# Side-chain swaps in a minibinder against a Pelagibacterales nuclease

The target is a nuclease from Candidatus Pelagibacterales.

Target sequence: MLVCFSTNVFAEVIIMKCKSYRYKYVSDGSGTTIYSANIKRDKKNFHKFCPSEVNDSNKHFLKSIEGVELIVSEYVVTCKTAKSVLKQGIGTDSVSITDFKKLTRSSKFKWNGSPQSQKEKCKLEKS

Starting binder sequence: MVDPFTKQAVRAFKDFFGQGAEEALKMLKRMLAESKDERARAILQLFIEAAGEEIIEEKKEEEEQ

A model of the two together, with the target as the first chain:
Amino acid sequence: MLVCFSTNVFAEVIIMKCKSYRYKYVSDGSGTTIYSANIKRDKKNFHKFCPSEVNDSNKHFLKSIEGVELIVSEYVVTCKTAKSVLKQGIGTDSVSITDFKKLTRSSKFKWNGSPQSQKEKCKLEKS
Amino acid sequence: MVDPFTKQAVRAFKDFFGQGAEEALKMLKRMLAESKDERARAILQLFIEAAGEEIIEEKKEEEEQ
Repeated sequence: MLVCFSTNVFAEVIIMKCKSYRYKYVSDGSGTTIYSANIKRDKKNFHKFCPSEVNDSNKHFLKSIEGVELIVSEYVVTCKTAKSVLKQGIGTDSVSITDFKKLTRSSKFKWNGSPQSQKEKCKLEKS
Repeated sequence: MVDPFTKQAVRAFKDFFGQGAEEALKMLKRMLAESKDERARAILQLFIEAAGEEIIEEKKEEEEQ
């Protein structure tokens, strides 16, 4: 096994605290993974955000959405879905954008043809 | 009363939009008021009930701090 440095020396971790959720950005040489945790319910027990792979912990979630796509560009993380668990109204053209540099989040979706959007500022949290 | 699938689906909704349980409940009620499809309305009513349970759970976890 080649051990030059701990891979954690190259990992970048950013945690930001928003109104109801914490979001965690982890980036290393193999890729970027995003996590979330409900501040009240989960504390700091993070779970993968915007997962596309089915496992025992997310199988009910993935059955309730369609077309999940995670797009990462530098510190801007976009999660898209074509449909969501709340069926035809919520899932159409749903997009959430989590910006770990600007420390902002926004989301958009359509319900009955009516666009909905939210924006919030978050705070950097020490890891 | 509320099955585990419905509870997990409401949590997925909250996670995607970054909403606490109270805000999710408000959104679900608005969506119900706008929905005419009977099957969608029945599903939304189940989700509204699950969101109510989630509010209780979030308050319980907060008080244990």

All structures and binding effects described here were predicted by computation, and none was measured in the laboratory.

## 1. R11I

R11I ranked far worse than the starting design, which remained the parent. In the binder's first helix, R11 had rested against the target's R41 despite their shared positive charge. The variant could not be placed reliably on the target. Arginines can stack through their flat ends, so a short, branched isoleucine may have forfeited a useful contact.

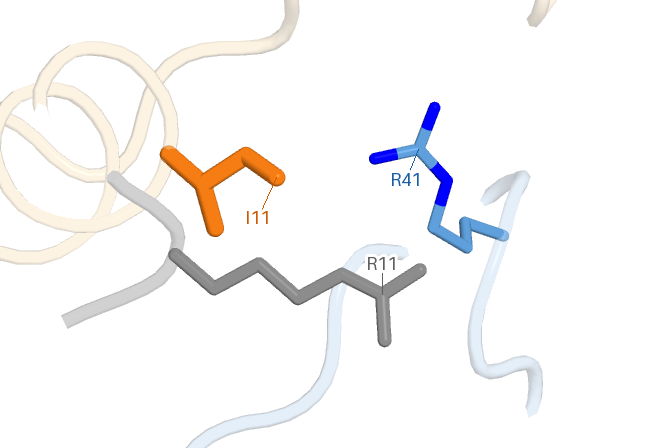
R11I beside target R41, with the old side chain in gray, the new one in orange and target residues in blue. Throughout, dashed lines are the polar contacts of just the one model drawn; the text follows the consensus of the predictions, so the two can differ.

## 2. K14T+E58Y

K14T+E58Y was predicted to impair binding and was dropped. Binder K14 had sat near the like-charged target R41, while E58, in the third helix, had hydrogen-bonded to target N38 and leaned on K40. The variant's placement was uncertain. Losing an acid beside a lysine was a plausible cost, but the effects of the two swaps could not be separated.

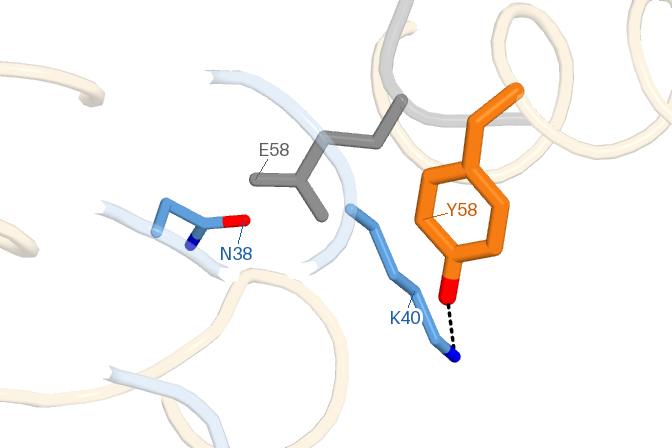
E58Y with target N38 and K40.

## 3. F47V

With F47V the design ranked worse, and the parent was kept. The phenylalanine, in the binder's third helix, had made a hydrophobic contact with target L86. No dependable binding arrangement emerged with valine, which has less reach and is less comfortable in a helix.

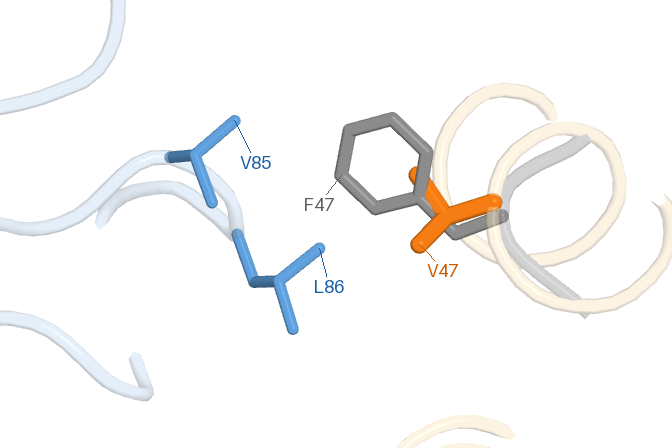
F47V, overlaid on the parent's pose, near target V85 and L86.

## 4. F47K

F47K was predicted to diminish binding sharply and was also discarded. Again the model gave no trustworthy complex. Lysine put a charge where the ring had met target L86, and the two results at this position suggested a need for both bulk and nonpolar character.

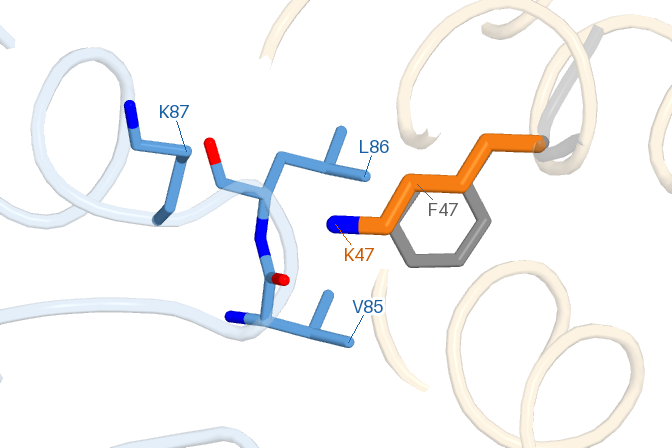
F47K, overlaid on the parent's pose, near target V85, L86 and K87.

## 5. L28M

L28M ranked better and became the parent. Neither leucine nor methionine at this position in the binder's second helix kept up any contact with the target. Elsewhere, binder Q8 gained a contact with target N58 and hydrogen bonds to the backbone of H60 and F61, while binder F13 left target L86. The benefit was presumably indirect, perhaps through a change in how the binder's helices settled together.

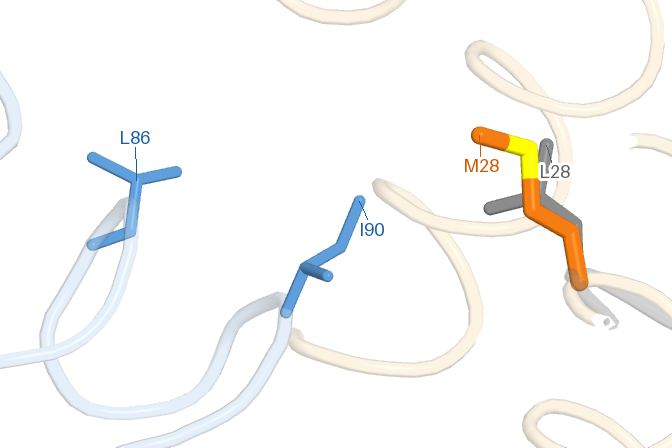
L28M with target L86 and I90.

## 6. G20A

The swap G20A ranked far worse, so glycine stayed. In the loop after the binder's first helix, G20 had made a backbone hydrogen bond to target S20. The alanine variant had no well-defined position on the target. Glycine allows backbone angles that other residues resist, and even a methyl group may have strained or crowded this turn.

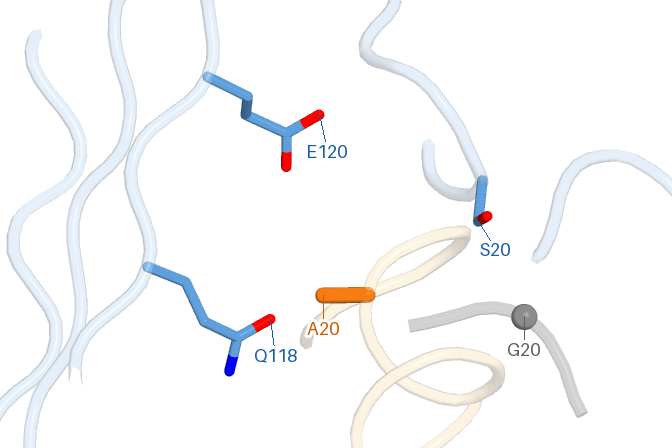
G20A, overlaid on the parent's pose, with target S20, Q118 and E120.

## 7. F16E

A large predicted loss of binding followed F16E, which was rejected. Binder F16 had lain across the target's strand residues C79, T81, S94, V95 and S96, with its backbone hydrogen-bonded to R105. With glutamate the model could not settle on a complex. This uncharged surface probably suited a broad ring and offered little to repay the burial of a carboxylate.

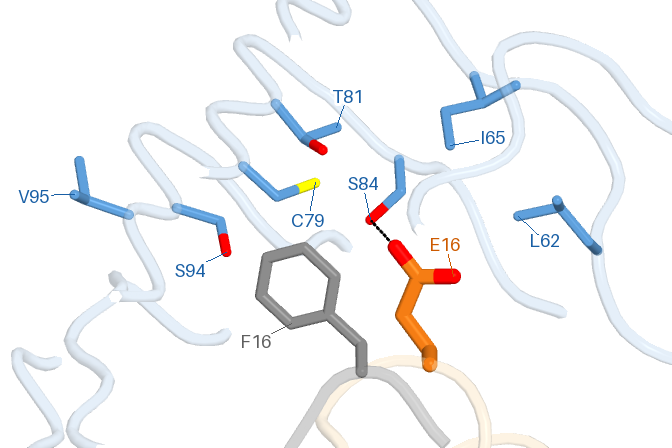
F16E among target L62, I65, C79, T81, S84, S94 and V95.

## 8. K14M

K14M was predicted to boost binding and was carried forward with L28M. The binder's lysine had been close to the positive target R41, whereas methionine settled against target Y21. Binder E57 also picked up a contact with R41. The swap likely both relieved a repulsion and gave the tyrosine ring a flexible, nonpolar partner.

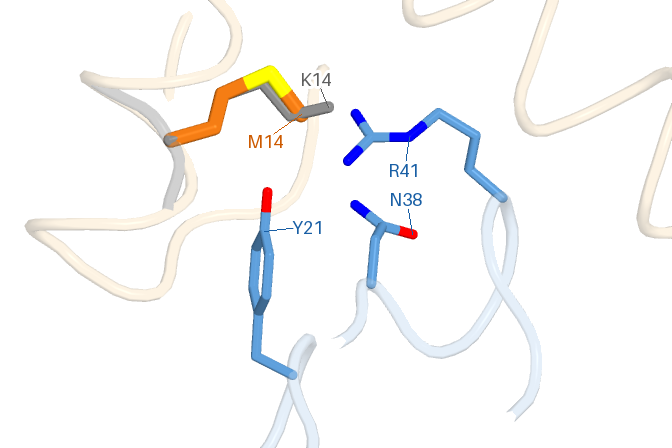
K14M with target Y21, N38 and R41.

## 9. F16M+E23Y+S35M

F16M+E23Y+S35M ranked far worse, leaving the parent unchanged. The binder shifted, and M16 only grazed target residues such as F49, F61 and L86, without the ring's hold on the strands. Binder Y23 traded a salt bridge with target K19 for a hydrogen bond to the S117 backbone and a contact with Q118. In the binder's second loop, M35 lost serine's contact with target W111. The missing F16 ring was a natural suspect, though any of the swaps could have contributed.

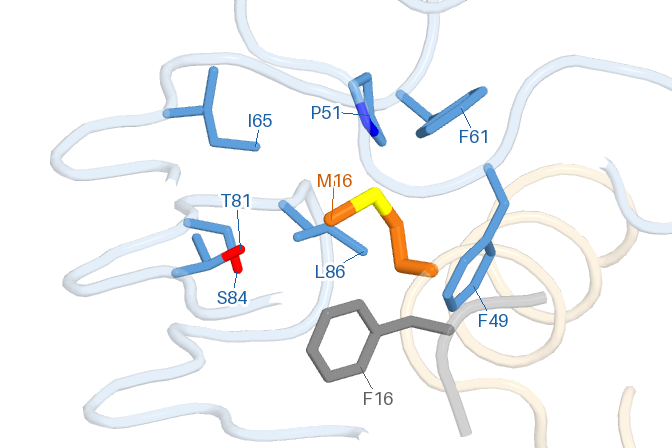
F16M with target F49, P51, F61, I65, T81, S84 and L86.

## 10. E34Q

On its own, E34Q ranked worse and was not kept. At the end of the binder's second helix, E34 had made a backbone hydrogen bond to target N112, while Q34 had no lasting contact. Binder F5, M14 and D15 also lost their contacts with target S64, Y21 and H47, respectively. Glutamine has the same backbone, so the contacts did not readily explain the result.

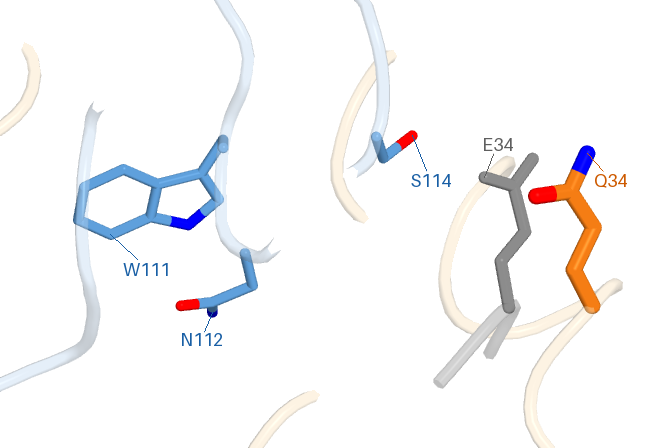
E34Q near target W111, N112 and S114.

## 11. F17M+S35D

F17M+S35D was predicted to improve binding, and both swaps entered the parent. At the end of the binder's first helix, M17 preserved phenylalanine's contacts with target S107 and F109 and its backbone hydrogen bond to Q118. Binder S35 had simply touched target W111, but D35 hydrogen-bonded to both W111 and N112, although backbone bonds to those residues from binder M31 and E34 disappeared. Binder F5 also gained target F61. Aspartate is a good acceptor for indole and amide groups, which may have helped, but neither swap was tested alone.

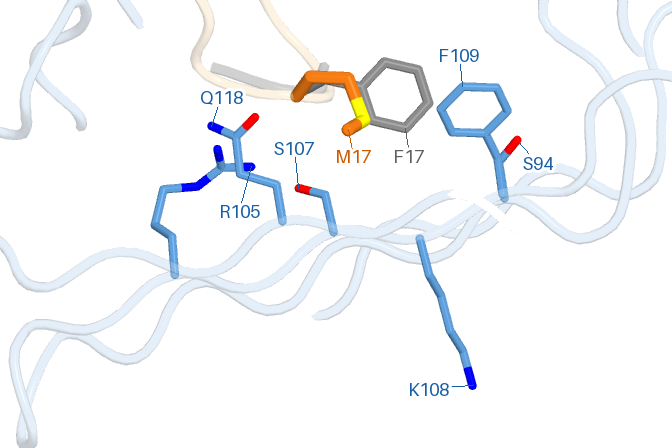
F17M with target S94, R105, S107, K108, F109 and Q118.

## 12. A12Y+E34Q+E61Q

The combination A12Y+E34Q+E61Q ranked better and was adopted whole. Binder Y12 kept alanine's contact with target F61, reached I65 and hydrogen-bonded to T81, a plausible fit for a ring with a polar tip. Binder residue 34 only brushed target S114 and Q116, before and after. In the third helix, Q61 gave up the salt bridge to target K43 but retained a backbone hydrogen bond to it and a contact with R41. Binder F16 also gained target F49. The tyrosine offered the most visible explanation, though it was not isolated, and E34Q may merely have been tolerated.

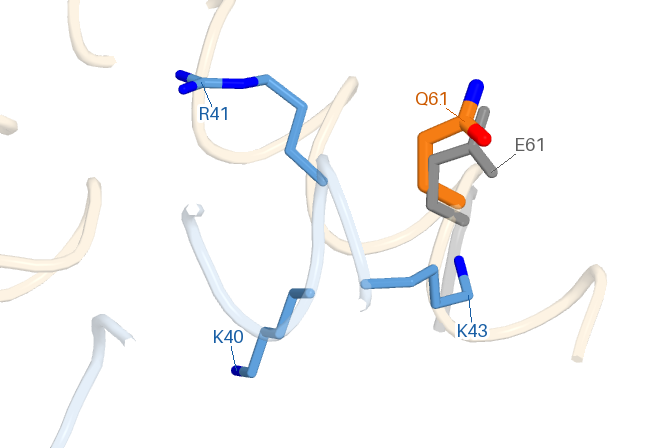
E61Q with target K40, R41 and K43.

## 13. D15F+Q61E

D15F+Q61E was predicted to impair binding severely, and the parent stood. Binder D15 had hydrogen-bonded to target S36 and, through backbone bonds, to Y21 and Y23. Phenylalanine kept the Y21 bond and a contact with target F49 but lost the bonds to S36 and Y23. Binder E61 regained its salt bridge with target K43 while losing its contact with R41. Since earlier parents had carried E61, the loss of the small, polar aspartate seemed the likelier cause.

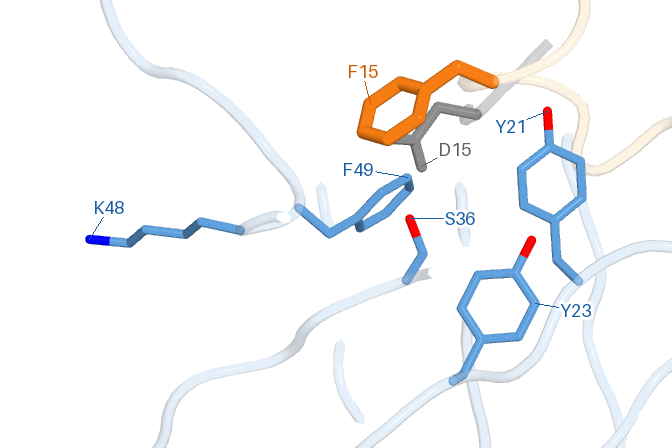
D15F with target Y21, Y23, S36, K48 and F49.

## 14. F5Q+E23M

Pairing F5Q with E23M gave a variant that ranked far worse and was set aside. Early in the binder's first helix, F5 had nestled among target H60, F61, S64 and L86. Glutamine offered only a hydrogen bond to the H60 backbone, and binder Y12 and F16 lost target I65 and F49, respectively. Binder residue 23 had little contact with the target either way, which pointed tentatively to the loss of the ring.

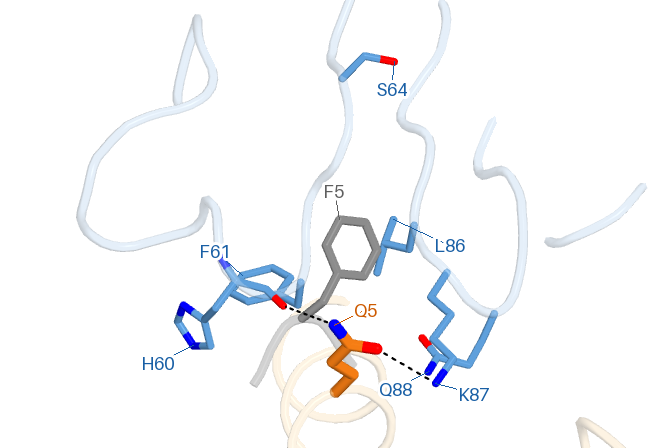
F5Q with target H60, F61, S64, L86, K87 and Q88.

## 15. F16L+G18F+R39D

Predicted binding was greatly diminished by F16L+G18F+R39D, and none of these swaps was retained. Binder L16 touched target F49, C50 and C79 but no longer covered S94 and V95. In the binder's first loop, F18 reached target F109, which binder F13 lost. Binder R39 had only skimmed target Q88, whereas D39 formed a salt bridge with K87. These new contacts did not offset the losses, which included the hydrogen bond from binder Y12 to target T81. The result again fitted a preference for the F16 ring, without isolating it.

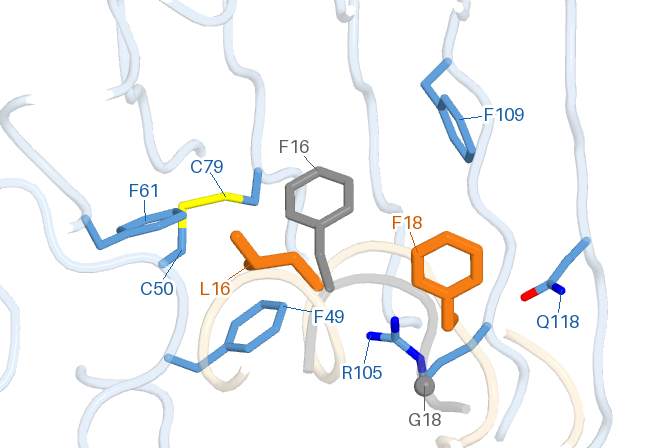
F16L and G18F with target F49, C50, F61, C79, R105, F109 and Q118.

## 16. M14W

M14W ranked far worse, and methionine was retained. Binder M14 had sat against target Y21, but tryptophan scarcely met it. Farther along the helix, binder F5, Q8 and Y12 lost their links to target S64, N58 and T81, respectively. The rigid indole was probably too bulky to fit as methionine had, and may have disturbed the seating of the helix.

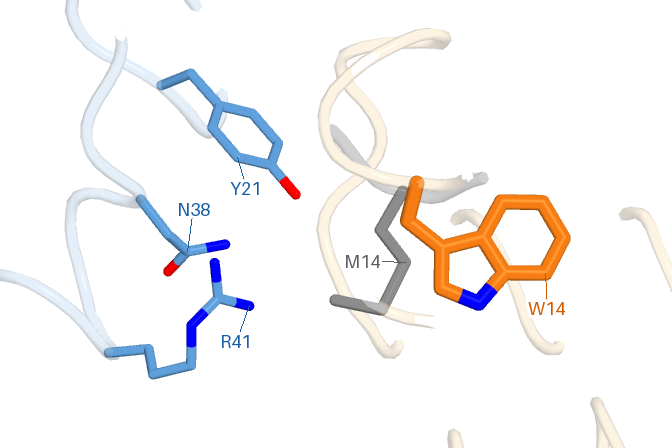
M14W with target Y21, N38 and R41.

## 17. F13I+G18V+E58D

F13I+G18V+E58D was predicted to impair binding strongly and was not adopted. Binder residue 13 moved from target F109 to W111, and V18 pressed against target Q118, which glycine had only approached. The shorter D58 still touched target K40 but lost the hydrogen bond to N38. Binder M14, D15 and F16 also lost contacts with target Y21, S36 and V95, respectively. Crowding in the loop and reduced reach at the other two positions were all plausible causes.

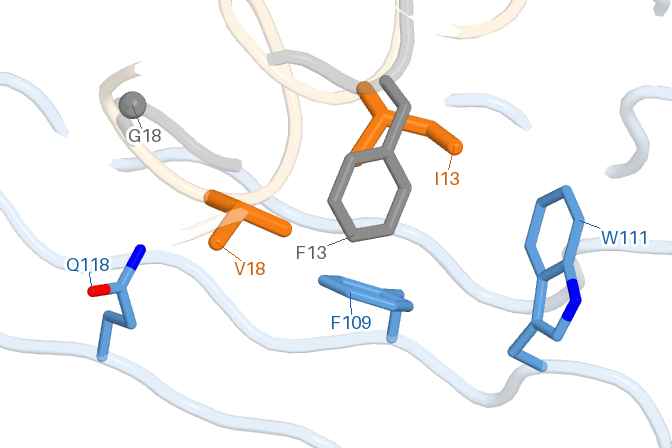
G18V and F13I, with the parent overlaid on the variant's pose, beside target F109, W111 and Q118.

## The final design and what the target wants

Variant 12 was the best overall. It carried A12Y+K14M+F17M+L28M+E34Q+S35D+E61Q, ranked far better than the start and had a confidently predicted interface.

Final binder sequence: MVDPFTKQAVRYFMDFMGQGAEEALKMMKRMLAQDKDERARAILQLFIEAAGEEIIEEKKQEEEQ

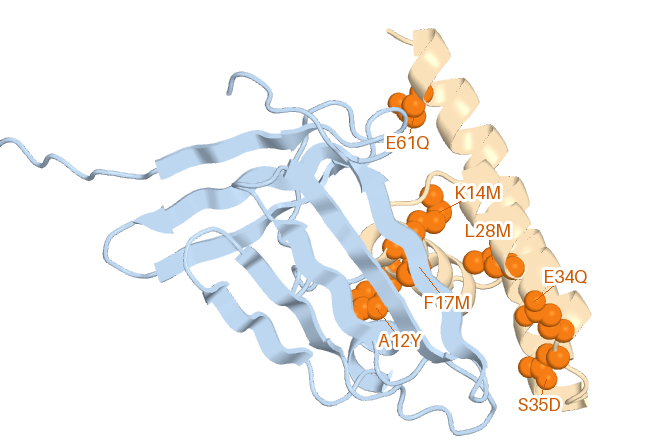
The final complex, with the target in pale blue, the binder in pale orange and side chains that differ from the start as orange spheres.

The predictions favored a first helix that presented aromatic rings to the target: F16 against F49, C79 and S94 to S96, F5 against H60, F61 and L86, and Y12 against F61, I65 and T81. In the same helix, they favored arginine at position 11 beside target R41, a flexible, uncharged methionine at 14 against target Y21, and aspartate at 15 to bond with target S36.

Around the target's F109 and W111, the preferred design used nonpolar binder residues, including F13, M17, M27, M31, L44 and F47, with D35 bonding to target W111 and N112. The binder's acidic third helix faced the target's basic K40, R41 and K43, although the charge at binder position 61 appeared dispensable. Binder M28 seemed to help indirectly. The evidence from combined swaps was less certain, but the predictions argued against replacing the rings at binder positions 5, 16 and 47, putting isoleucine at 11, adding bulk at 14 or 15, or giving side chains to the loop glycines at 18 and 20.